# Fitting a nanobody to a YlxR domain, swap by swap

A histidine sits partway along a helix near the C-terminal end of our target, a YlxR domain-containing protein. Its ring is a versatile partner, able both to lie against other side chains and to form hydrogen bonds. Our candidate binder for this protein is a nanobody of 116 residues.

Target sequence: MKQKKTPMRKSLVSNEQFPKKDLLRIAYNKEGEISIDPSGKAHGRGAYIAILNKEAREAKKKRVFDRAFQTKIADEFYDELITYVEHLVARRELESATYSADLAPDYD

Starting nanobody: QLQLVESGGGLVQAGGSLRLSCTASGSPKVIGWFRQGPGKEREFVAYIIVLLGEIYYADSVKGRFTISRDNAKNTLYLQMNSLKSEDTAVYYCAAVGPGSNLPVVWGKGTRVTVSS

Co-folded model of the target and the binder:
Amino acid sequence: MKQKKTPMRKSLVSNEQFPKKDLLRIAYNKEGEISIDPSGKAHGRGAYIAILNKEAREAKKKRVFDRAFQTKIADEFYDELITYVEHLVARRELESATYSADLAPDYD
Amino acid sequence: QLQLVESGGGLVQAGGSLRLSCTASGSPKVIGWFRQGPGKEREFVAYIIVLLGEIYYADSVKGRFTISRDNAKNTLYLQMNSLKSEDTAVYYCAAVGPGSNLPVVWGKGTRVTVSS
């Protein structure tokens, strides 16, 4: 059986695997700074969550980054993350409506 | 609930300019413009992610079309310059939000005809 070529990463919240394009990286650098890292280029340890509103809300509820990075993460960061993911989800909805003939309204 | 009303379409000479308006009855999270030319598939023109202020343009209009907003009037504008015959289309405003699980909302469209 051939192995899939698509890079997959595990969500810190659900522990399920997703294509990397469906995930948002959170970076924690050696200076102790946490950041939302949409480009994936920020230095430091990375953790991923799926770009789903439920994932961002559960991340705050369960404080998943506090455990993953072994430090207290400010509530303000979790609130920023929830807002950021909400806008990414809304963007994805709009972009799917712009998709080519595979998603054209006339074919559904 | 979100409703979108477009205006500003009309007949314009090639090389000319036109400004479209889209007035929203709510607070969309993402809002933008699409168009459908005669015999063509509906295509993306431009959109803005409202909270982030990020604006995206289709390659075919980049440098010629500009999105702007009037927050007081809850209105999105599309300034179309250097118009070409290929820009002839019905232009639709489209938006997502507010709230969860809302589908893309479309306006009725406004017709733009670019004569040669």
């Amino acid at each position: 059986m051939k192995q899939k070529k698509t890079p997959m990463r595990k969500s810190l919240v659900s522990n399920e695997q997703f294509p990397k394009k469906d995930l948002l990286r959170i970076a924690y650098n050696k200076e102790g700074e946490i950041s939302i890292d949409p480009s994936g280029k920020a230095h430091g340890r990375g953790a991923y969550i799926a770009i789903l509103n439920k994932e961002a809300r559960e991340a705050k509820k369960k404080r998943v980054f506090d455990r993953a990075f072994q430090t207290k993460i400010a509530d303000e960061f979790y609130d920023e993350l929830i807002t950021y993911v909400e806008h990414l989800v809304a963007r994805r909805e709009l972009e799917s409506a712009t998709y080519s003939a595979d998603l054209a309204p006339d074919y559904d | 609930q979100l409703q979108l009303v477009e205006s500003g379409g009309g007949l314009v000479q090639a090389g000319g300019s036109l400004r479209l308006s889209c007035t929203a009855s709510g607070s969309p999270k993402v809002i933008g413009w699409f168009r459908q030319g005669p015999g063509k598939e509906r295509e993306f023109v431009a959109y803005i992610i409202v909270l982030l202020g990020e604006i995206y343009y289709a390659d075919s209009v980049k440098g010629r079309f500009t999105i702007s907003r009037d927050n007081a009037k809850n209105t999105l504008y599309l300034q179309m310059n250097s118009l070409k015959s290929e820009d002839t289309a019905v232009y639709y405003c489209a938006a997502v939000g507010p709230g969860s699980n809302l589908p893309v909302v479309w306006g009725k469209g406004t017709r733009v005809t670019v004569s040669s």

Every structure and binding change here is a computational prediction, not an experimental observation. Each round makes one or more swaps in the parent, meaning the best design so far. Swaps are always in the nanobody, and numbering runs sequentially along each chain, without an antibody scheme.

## Round 1: V30H

What does a histidine do in the first binding loop?

Prediction: The modelled interaction gets weaker. Neither the starting nanobody nor this variant settles into a reliable position on the target, so contacts cannot explain the difference. V30 stays.

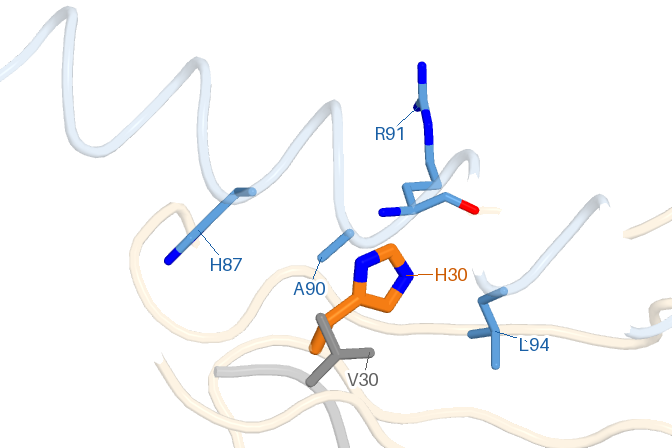
V30H is shown with the old side chain in gray, the new one in orange, and target H87, A90, R91 and L94 in blue. Throughout, dashed lines are the polar contacts of just the one model drawn; the description keeps to bonds found in a majority of the models.

## Round 2: I49T

What if an isoleucine at the base of the second loop becomes threonine?

Prediction: The design is predicted to bind far better and becomes the parent. It now docks in a defined way, with T49 against the target's helical histidine, H87, and nearby R91. Threonine keeps a branched shape but is smaller and more polar, which plausibly suits these polar neighbors.

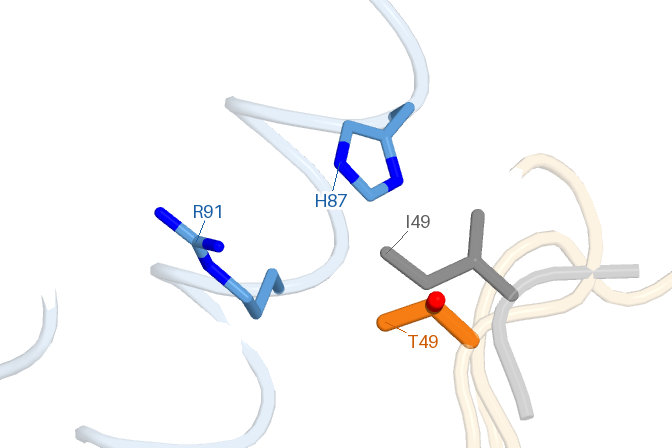
I49T is shown beside target H87 and R91.

## Round 3: I31M/L52Y

How do a first-loop methionine and a second-loop tyrosine fare together?

Prediction: The pair is computed to be favorable, and both swaps carry forward. L52 rested against target H87, whereas the broader Y52 reaches Y84 too. M31, like the isoleucine before it, only grazes target L94.

The nanobody also shifts. Its E54 moves against target H87, its L51 eases away from T83 and H87, and its S100 loses a hydrogen bond to R57. The added aromatic contact is an appealing explanation, but this round cannot separate the swaps.

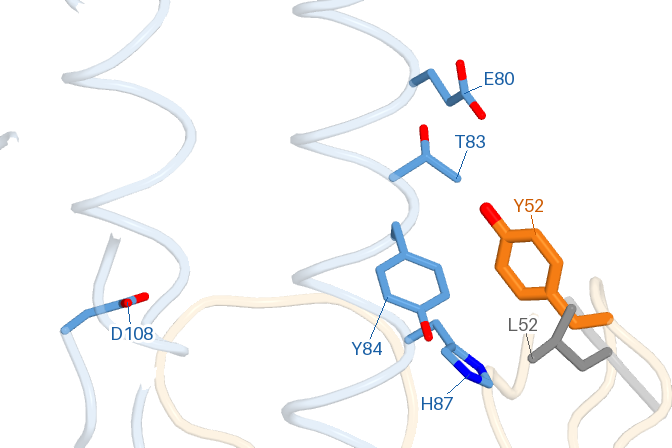
L52Y is shown with target E80, T83, Y84, H87 and D108.

## Round 4: K29Y

What happens when a first-loop lysine gives way to tyrosine?

Prediction: The modelled interaction is essentially unchanged, so the parent stays. K29 lies against target E86 and A90, forming a salt bridge with E86. Tyrosine replaces the bridge with a hydrogen bond and also reaches target H87, while nanobody E54 loses its packing there. The gains and losses may cancel.

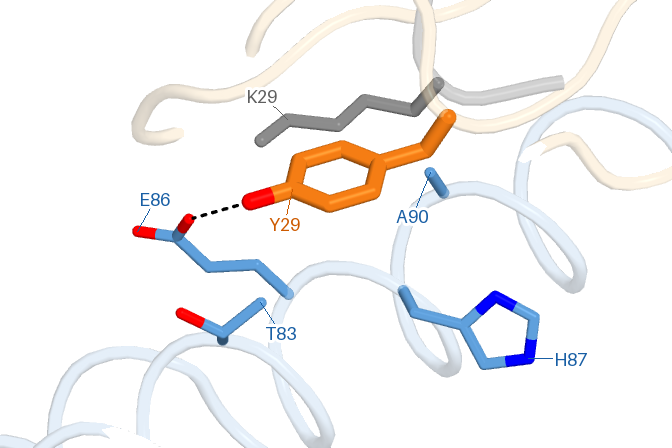
K29Y appears alongside target T83, E86, H87 and A90.

## Round 5: G99Y/S100R

How does the third loop respond to two large side chains?

Prediction: This variant is predicted to bind worse and is dropped. G99 and S100 brush target N53 and R57, respectively, but neither replacement finds a lasting contact. Losing glycine's flexibility could matter, as could placing a positive charge near R57.

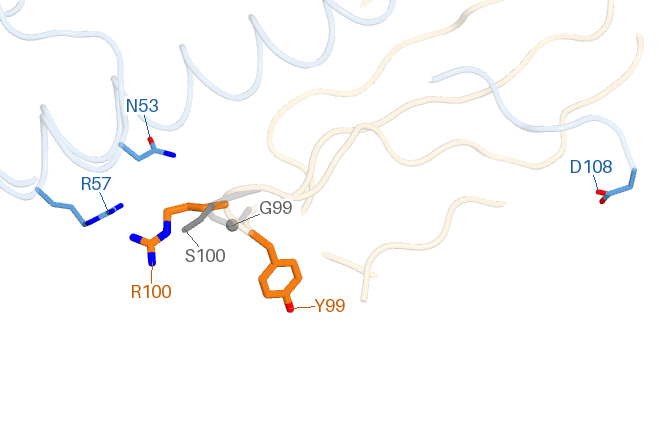
G99Y/S100R is shown with target N53, R57 and D108.

## Round 6: T49S/L51Y

What comes of shrinking one second-loop residue and enlarging another?

Prediction: The modelled interaction gets much weaker, and neither swap is kept. Y51 meets target T83 more fully than leucine did, but S49 only skims H87 and loses R91. Nanobody K29 and F44 also lose their packing against target A90 and T98, respectively. Threonine's methyl group may help seat the interface, though Y51 could share the blame.

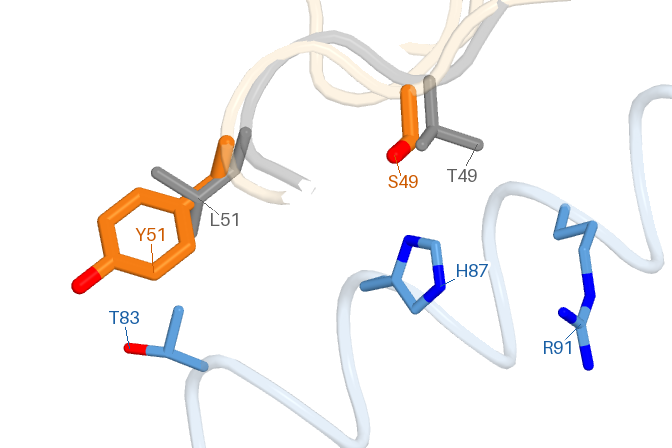
T49S/L51Y appears with target T83, H87 and R91.

## Round 7: Y47L/S100T

What about leucine just before the second loop, with threonine in the third?

Prediction: The combination is computed to be unfavorable and is set aside. L47 still lies against target R91, L94 and E95, but lacks tyrosine's hydrogen bond to E95. T100 trades serine's faint touch on target R57 for contact with N53, and nanobody V30 and Y56 pick up R91. These additions apparently cannot offset the losses, which include nanobody F44's contact with target T98.

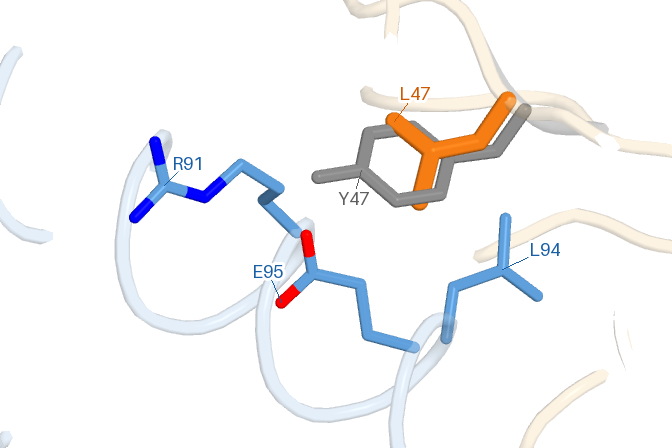
Y47L is shown beside target R91, L94 and E95.

## Round 8: Y47S/A94Y

What if a tyrosine leaves position 47 and another appears at the base of the third loop?

Prediction: The design is predicted to bind far worse, so the parent stands. The nanobody no longer docks reliably. Serine removes the ring that met target R91, L94 and E95, while a tyrosine may not fit where nanobody A94 just reached target L94. Either could be responsible.

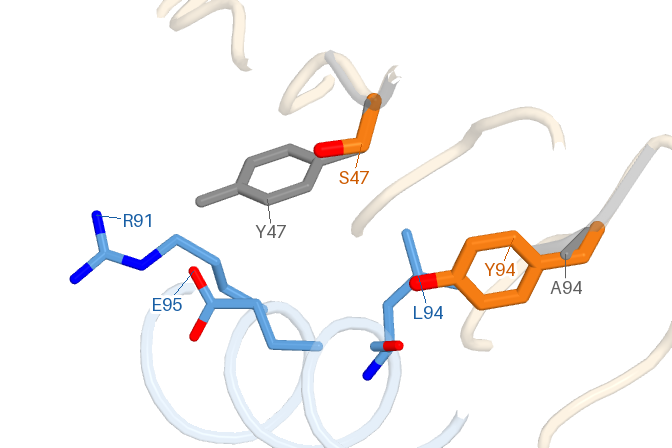
Y47S/A94Y is overlaid on the parent's docked position, with target R91, L94 and E95.

## Round 9: G32K/N101R

What is the effect of adding two positive charges?

Prediction: The swaps are computed to be strongly unfavorable and are discarded. No dependable binding arrangement remains. In the parent, G32 lightly touches target L94 and N101 has no steady partner. Lysine may crowd a space sized for glycine, but its effect is not isolated.

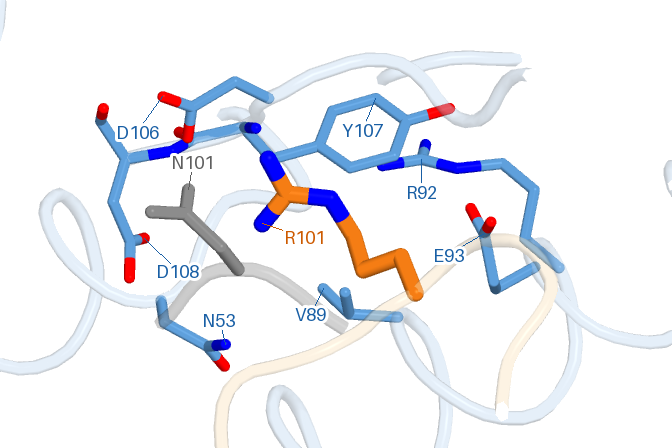
N101R is overlaid on the parent's docked position, with target N53, V89, R92, E93, D106, Y107 and D108.

## Round 10: Y52N

How does a small amide compare with the second loop's tyrosine?

Prediction: The modelled interaction weakens, and Y52 stays. Asparagine only grazes target H87, where the ring spanned both Y84 and H87. Nanobody L51 moves against those two, but E54 loses its hydrogen bond and packing with H87. The neighboring leucine seems an incomplete substitute.

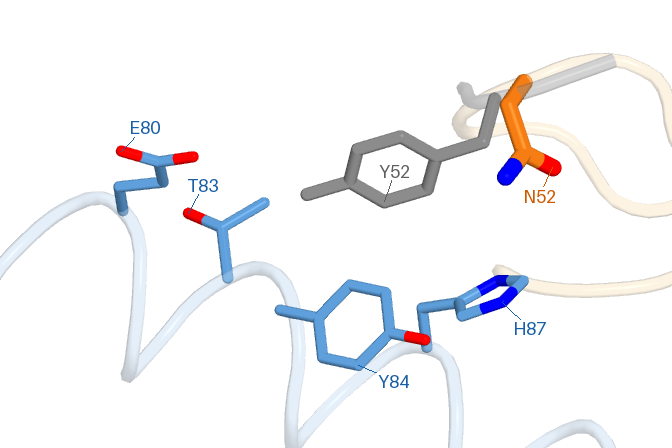
Y52N is shown with target E80, T83, Y84 and H87.

## Round 11: M31F

Does an aromatic ring at position 31 make a difference?

Prediction: The variant is predicted to bind worse, so M31 remains. Both side chains make only glancing contact with target L94. Nanobody S100 regains its hydrogen bond to target R57 while E54 loses packing with H87, a trade that does not clearly explain the result.

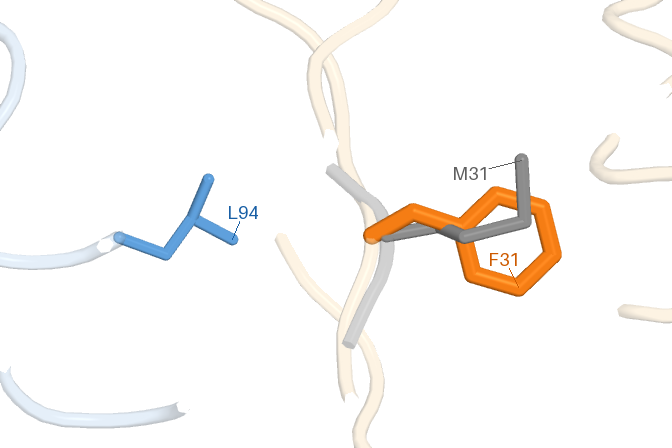
M31F appears beside target L94.

## Round 12: Y47K/N101R

What happens with lysine at 47 and arginine in the third loop?

Prediction: The modelled interaction becomes far weaker, and the parent is retained. The nanobody docks differently, with K47 touching target L94 and hydrogen bonding to the backbone of E93 and L94. Tyrosine's contacts with R91 and E95 are gone, and nanobody R101 merely brushes R91. New hydrogen bonds need not make up for a displaced interface.

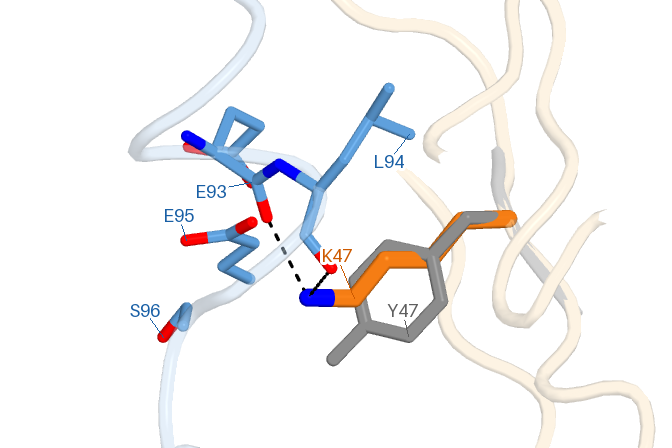
Y47K is shown with the parent overlaid on the new docked position, beside target E93, L94, E95 and S96.

## Round 13: Y52Q/A95P

How do glutamine in the second loop and proline at the base of the third fare?

Prediction: The pair is computed to be highly unfavorable and is not kept. The nanobody has no reliable placement. Glutamine removes the ring that met target Y84 and H87, and proline may distort the backbone where A95 skimmed target L94.

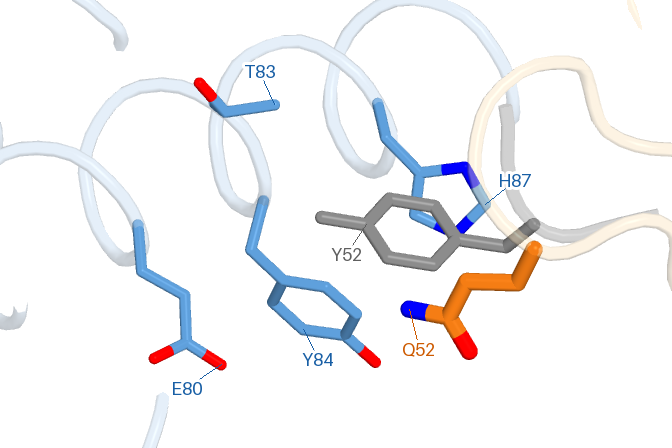
Y52Q is overlaid on the parent's docked position, with target E80, T83, Y84 and H87.

## Round 14: Y47F

What changes when Y47 loses only its hydroxyl?

Prediction: The design is predicted to bind worse, so tyrosine stays. Phenylalanine preserves the packing against target R91, L94 and E95 but cannot hydrogen bond to E95. With no other contacts changing, this is good evidence that the hydroxyl contributes.

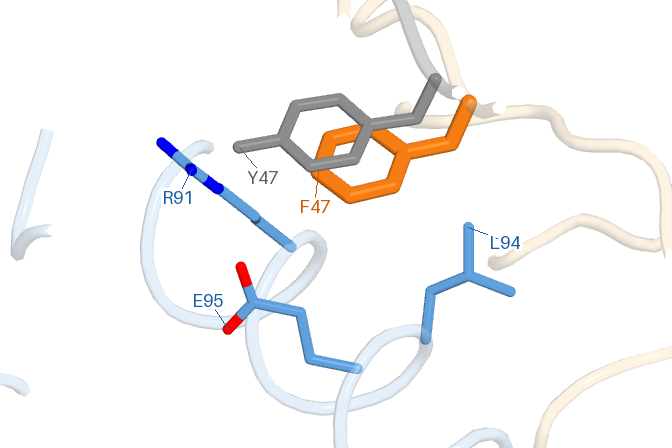
Y47F is shown with target R91, L94 and E95.

## Round 15: K29V/Y52F

What if two interface residues become more hydrophobic?

Prediction: The modelled interaction gets weaker, and both swaps are dropped. V29 touches target H87 and A90 but gives up the salt bridge to E86. F52 keeps target Y84 and H87 and adds T83. Leaving E86 without this polar partner is a plausible cost, although Y52's hydroxyl may also matter.

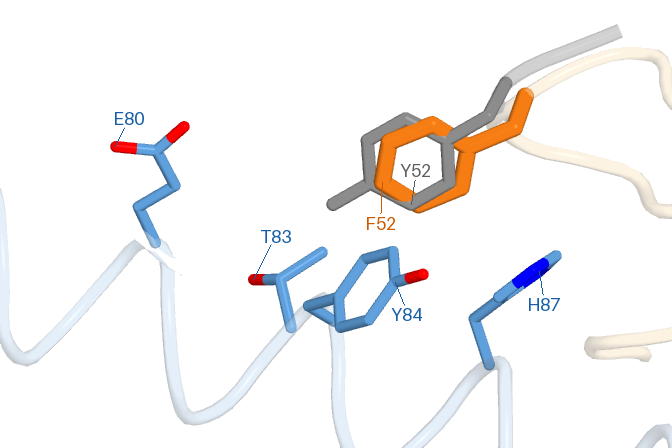
Y52F appears alongside target E80, T83, Y84 and H87.

## Round 16: S100P

How does the third loop take to a proline at 100?

Prediction: The swap is computed to be roughly neutral and is not adopted. Serine brushes target R57, and proline brushes both N53 and R57. Such light contact may explain why the exchange matters little.

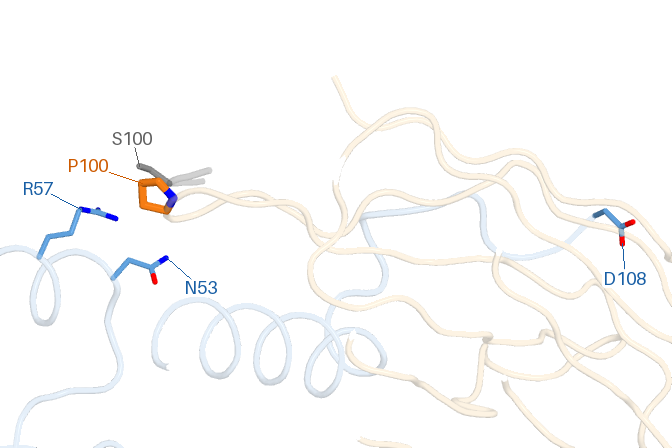
S100P is shown near target N53, R57 and D108.

## Round 17: K29Y/L102P

What happens when tyrosine at 29 is paired with proline at 102?

Prediction: The modelled interaction gets stronger, making this the new parent. Y29 again replaces the salt bridge to target E86 with a hydrogen bond and lies against E86, H87 and A90, while nanobody E54 loses packing with H87. L102 only skimmed target N53, V89 and E93, whereas P102 sits against V89.

Because K29Y alone made little difference to the same parent, the gain points to L102P, at least alongside Y29. Proline may hold the loop in a shape that fits the helix.

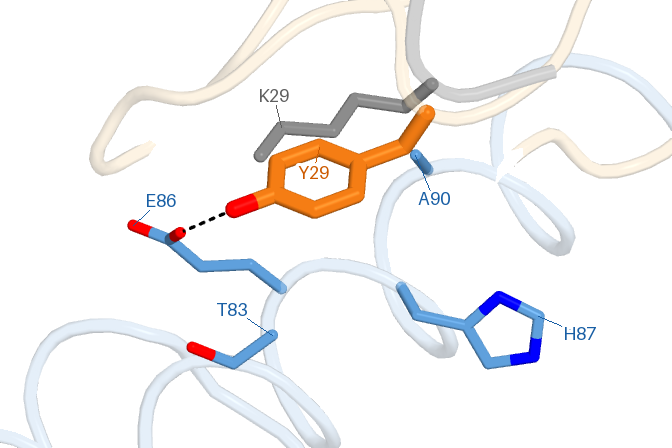
K29Y is shown with target T83, E86, H87 and A90.

## Round 18: G97P/S100P

What do two more prolines do to the third loop?

Prediction: This variant is predicted to bind worse and is set aside. Position 100 goes from brushing target N53 and R57 to a backbone hydrogen bond with N53. However, P97 loses glycine's light touch on target A90, and nanobody F44 comes away from T98. S100P was neutral in the previous parent, so suspicion falls on G97P or on the combined stiffness.

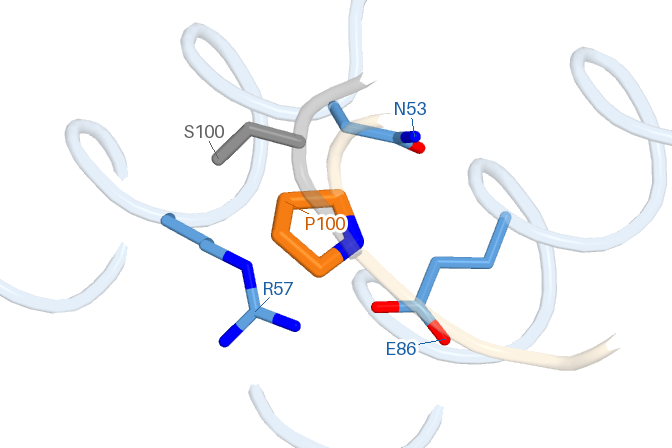
S100P appears with target N53, R57 and E86.

## Round 19: T49Q

How does a longer polar side chain fare at 49?

Prediction: The swap is computed to be strongly unfavorable, and T49 stays. Glutamine keeps target R91 but loses H87. Nanobody L51 gains contact with H87 and S100 gains a backbone hydrogen bond to N53, but E54's hydrogen bond to H87 disappears. Nanobody R42 and P102 also lose their packing against target L103 and V89, respectively. Polarity alone seems insufficient here without threonine's compact shape.

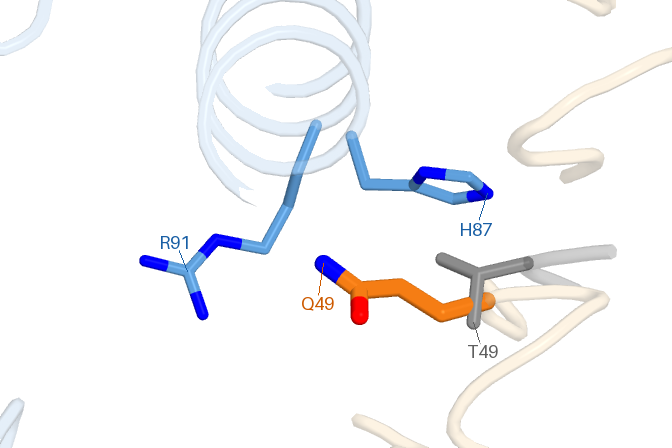
T49Q is shown beside target H87 and R91.

## What this target wants

The best design overall comes from round 17. It carries K29Y/I31M/I49T/L52Y/L102P and is predicted to bind far better than the start, with moderate confidence in the modelled interface.

Final nanobody: QLQLVESGGGLVQAGGSLRLSCTASGSPYVMGWFRQGPGKEREFVAYITVLYGEIYYADSVKGRFTISRDNAKNTLYLQMNSLKSEDTAVYYCAAVGPGSNPPVVWGKGTRVTVSS

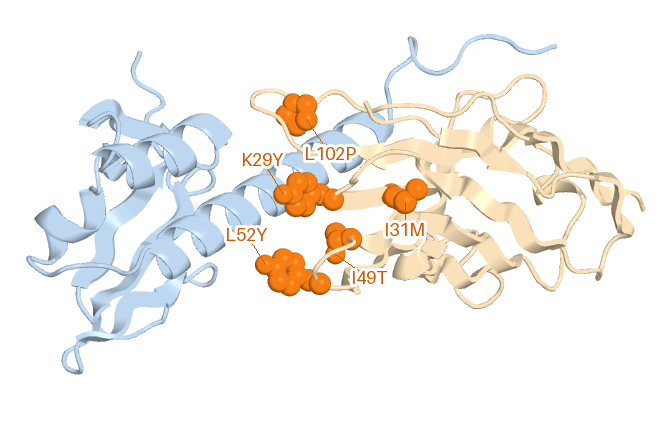
The final complex shows the target in pale blue and the nanobody in pale orange, with side chains that differ from the start as orange spheres.

The predictions favor a binder that surrounds target H87 and follows its helix. At nanobody position 49, that means a compact, branched, polar threonine against H87 and R91. Position 52 favors an aromatic ring across target Y84 and H87, while nanobody E54 adds a hydrogen bond to H87 and a salt bridge to R91. Position 47 favors tyrosine, with its ring against target R91 and L94 and its hydroxyl bonded to E95.

Lysine or tyrosine at 29 supplies a polar partner for target E86, and alongside Y29, proline at 102 is favored against V89. Nanobody V30, F34, V96 and V104 form a hydrophobic patch around target L94, while F44 meets T98, and R42 and W106 meet L103. These supporting contacts are largely untested.

The predictions argue against lengthening 49, removing the hydroxyl or ring at 47, placing an amide at 52, or putting phenylalanine at 31. Bulky or rigid replacements for the small residues at 32, 94, 95, 97 and 99 also look risky, though each appears only in a paired swap.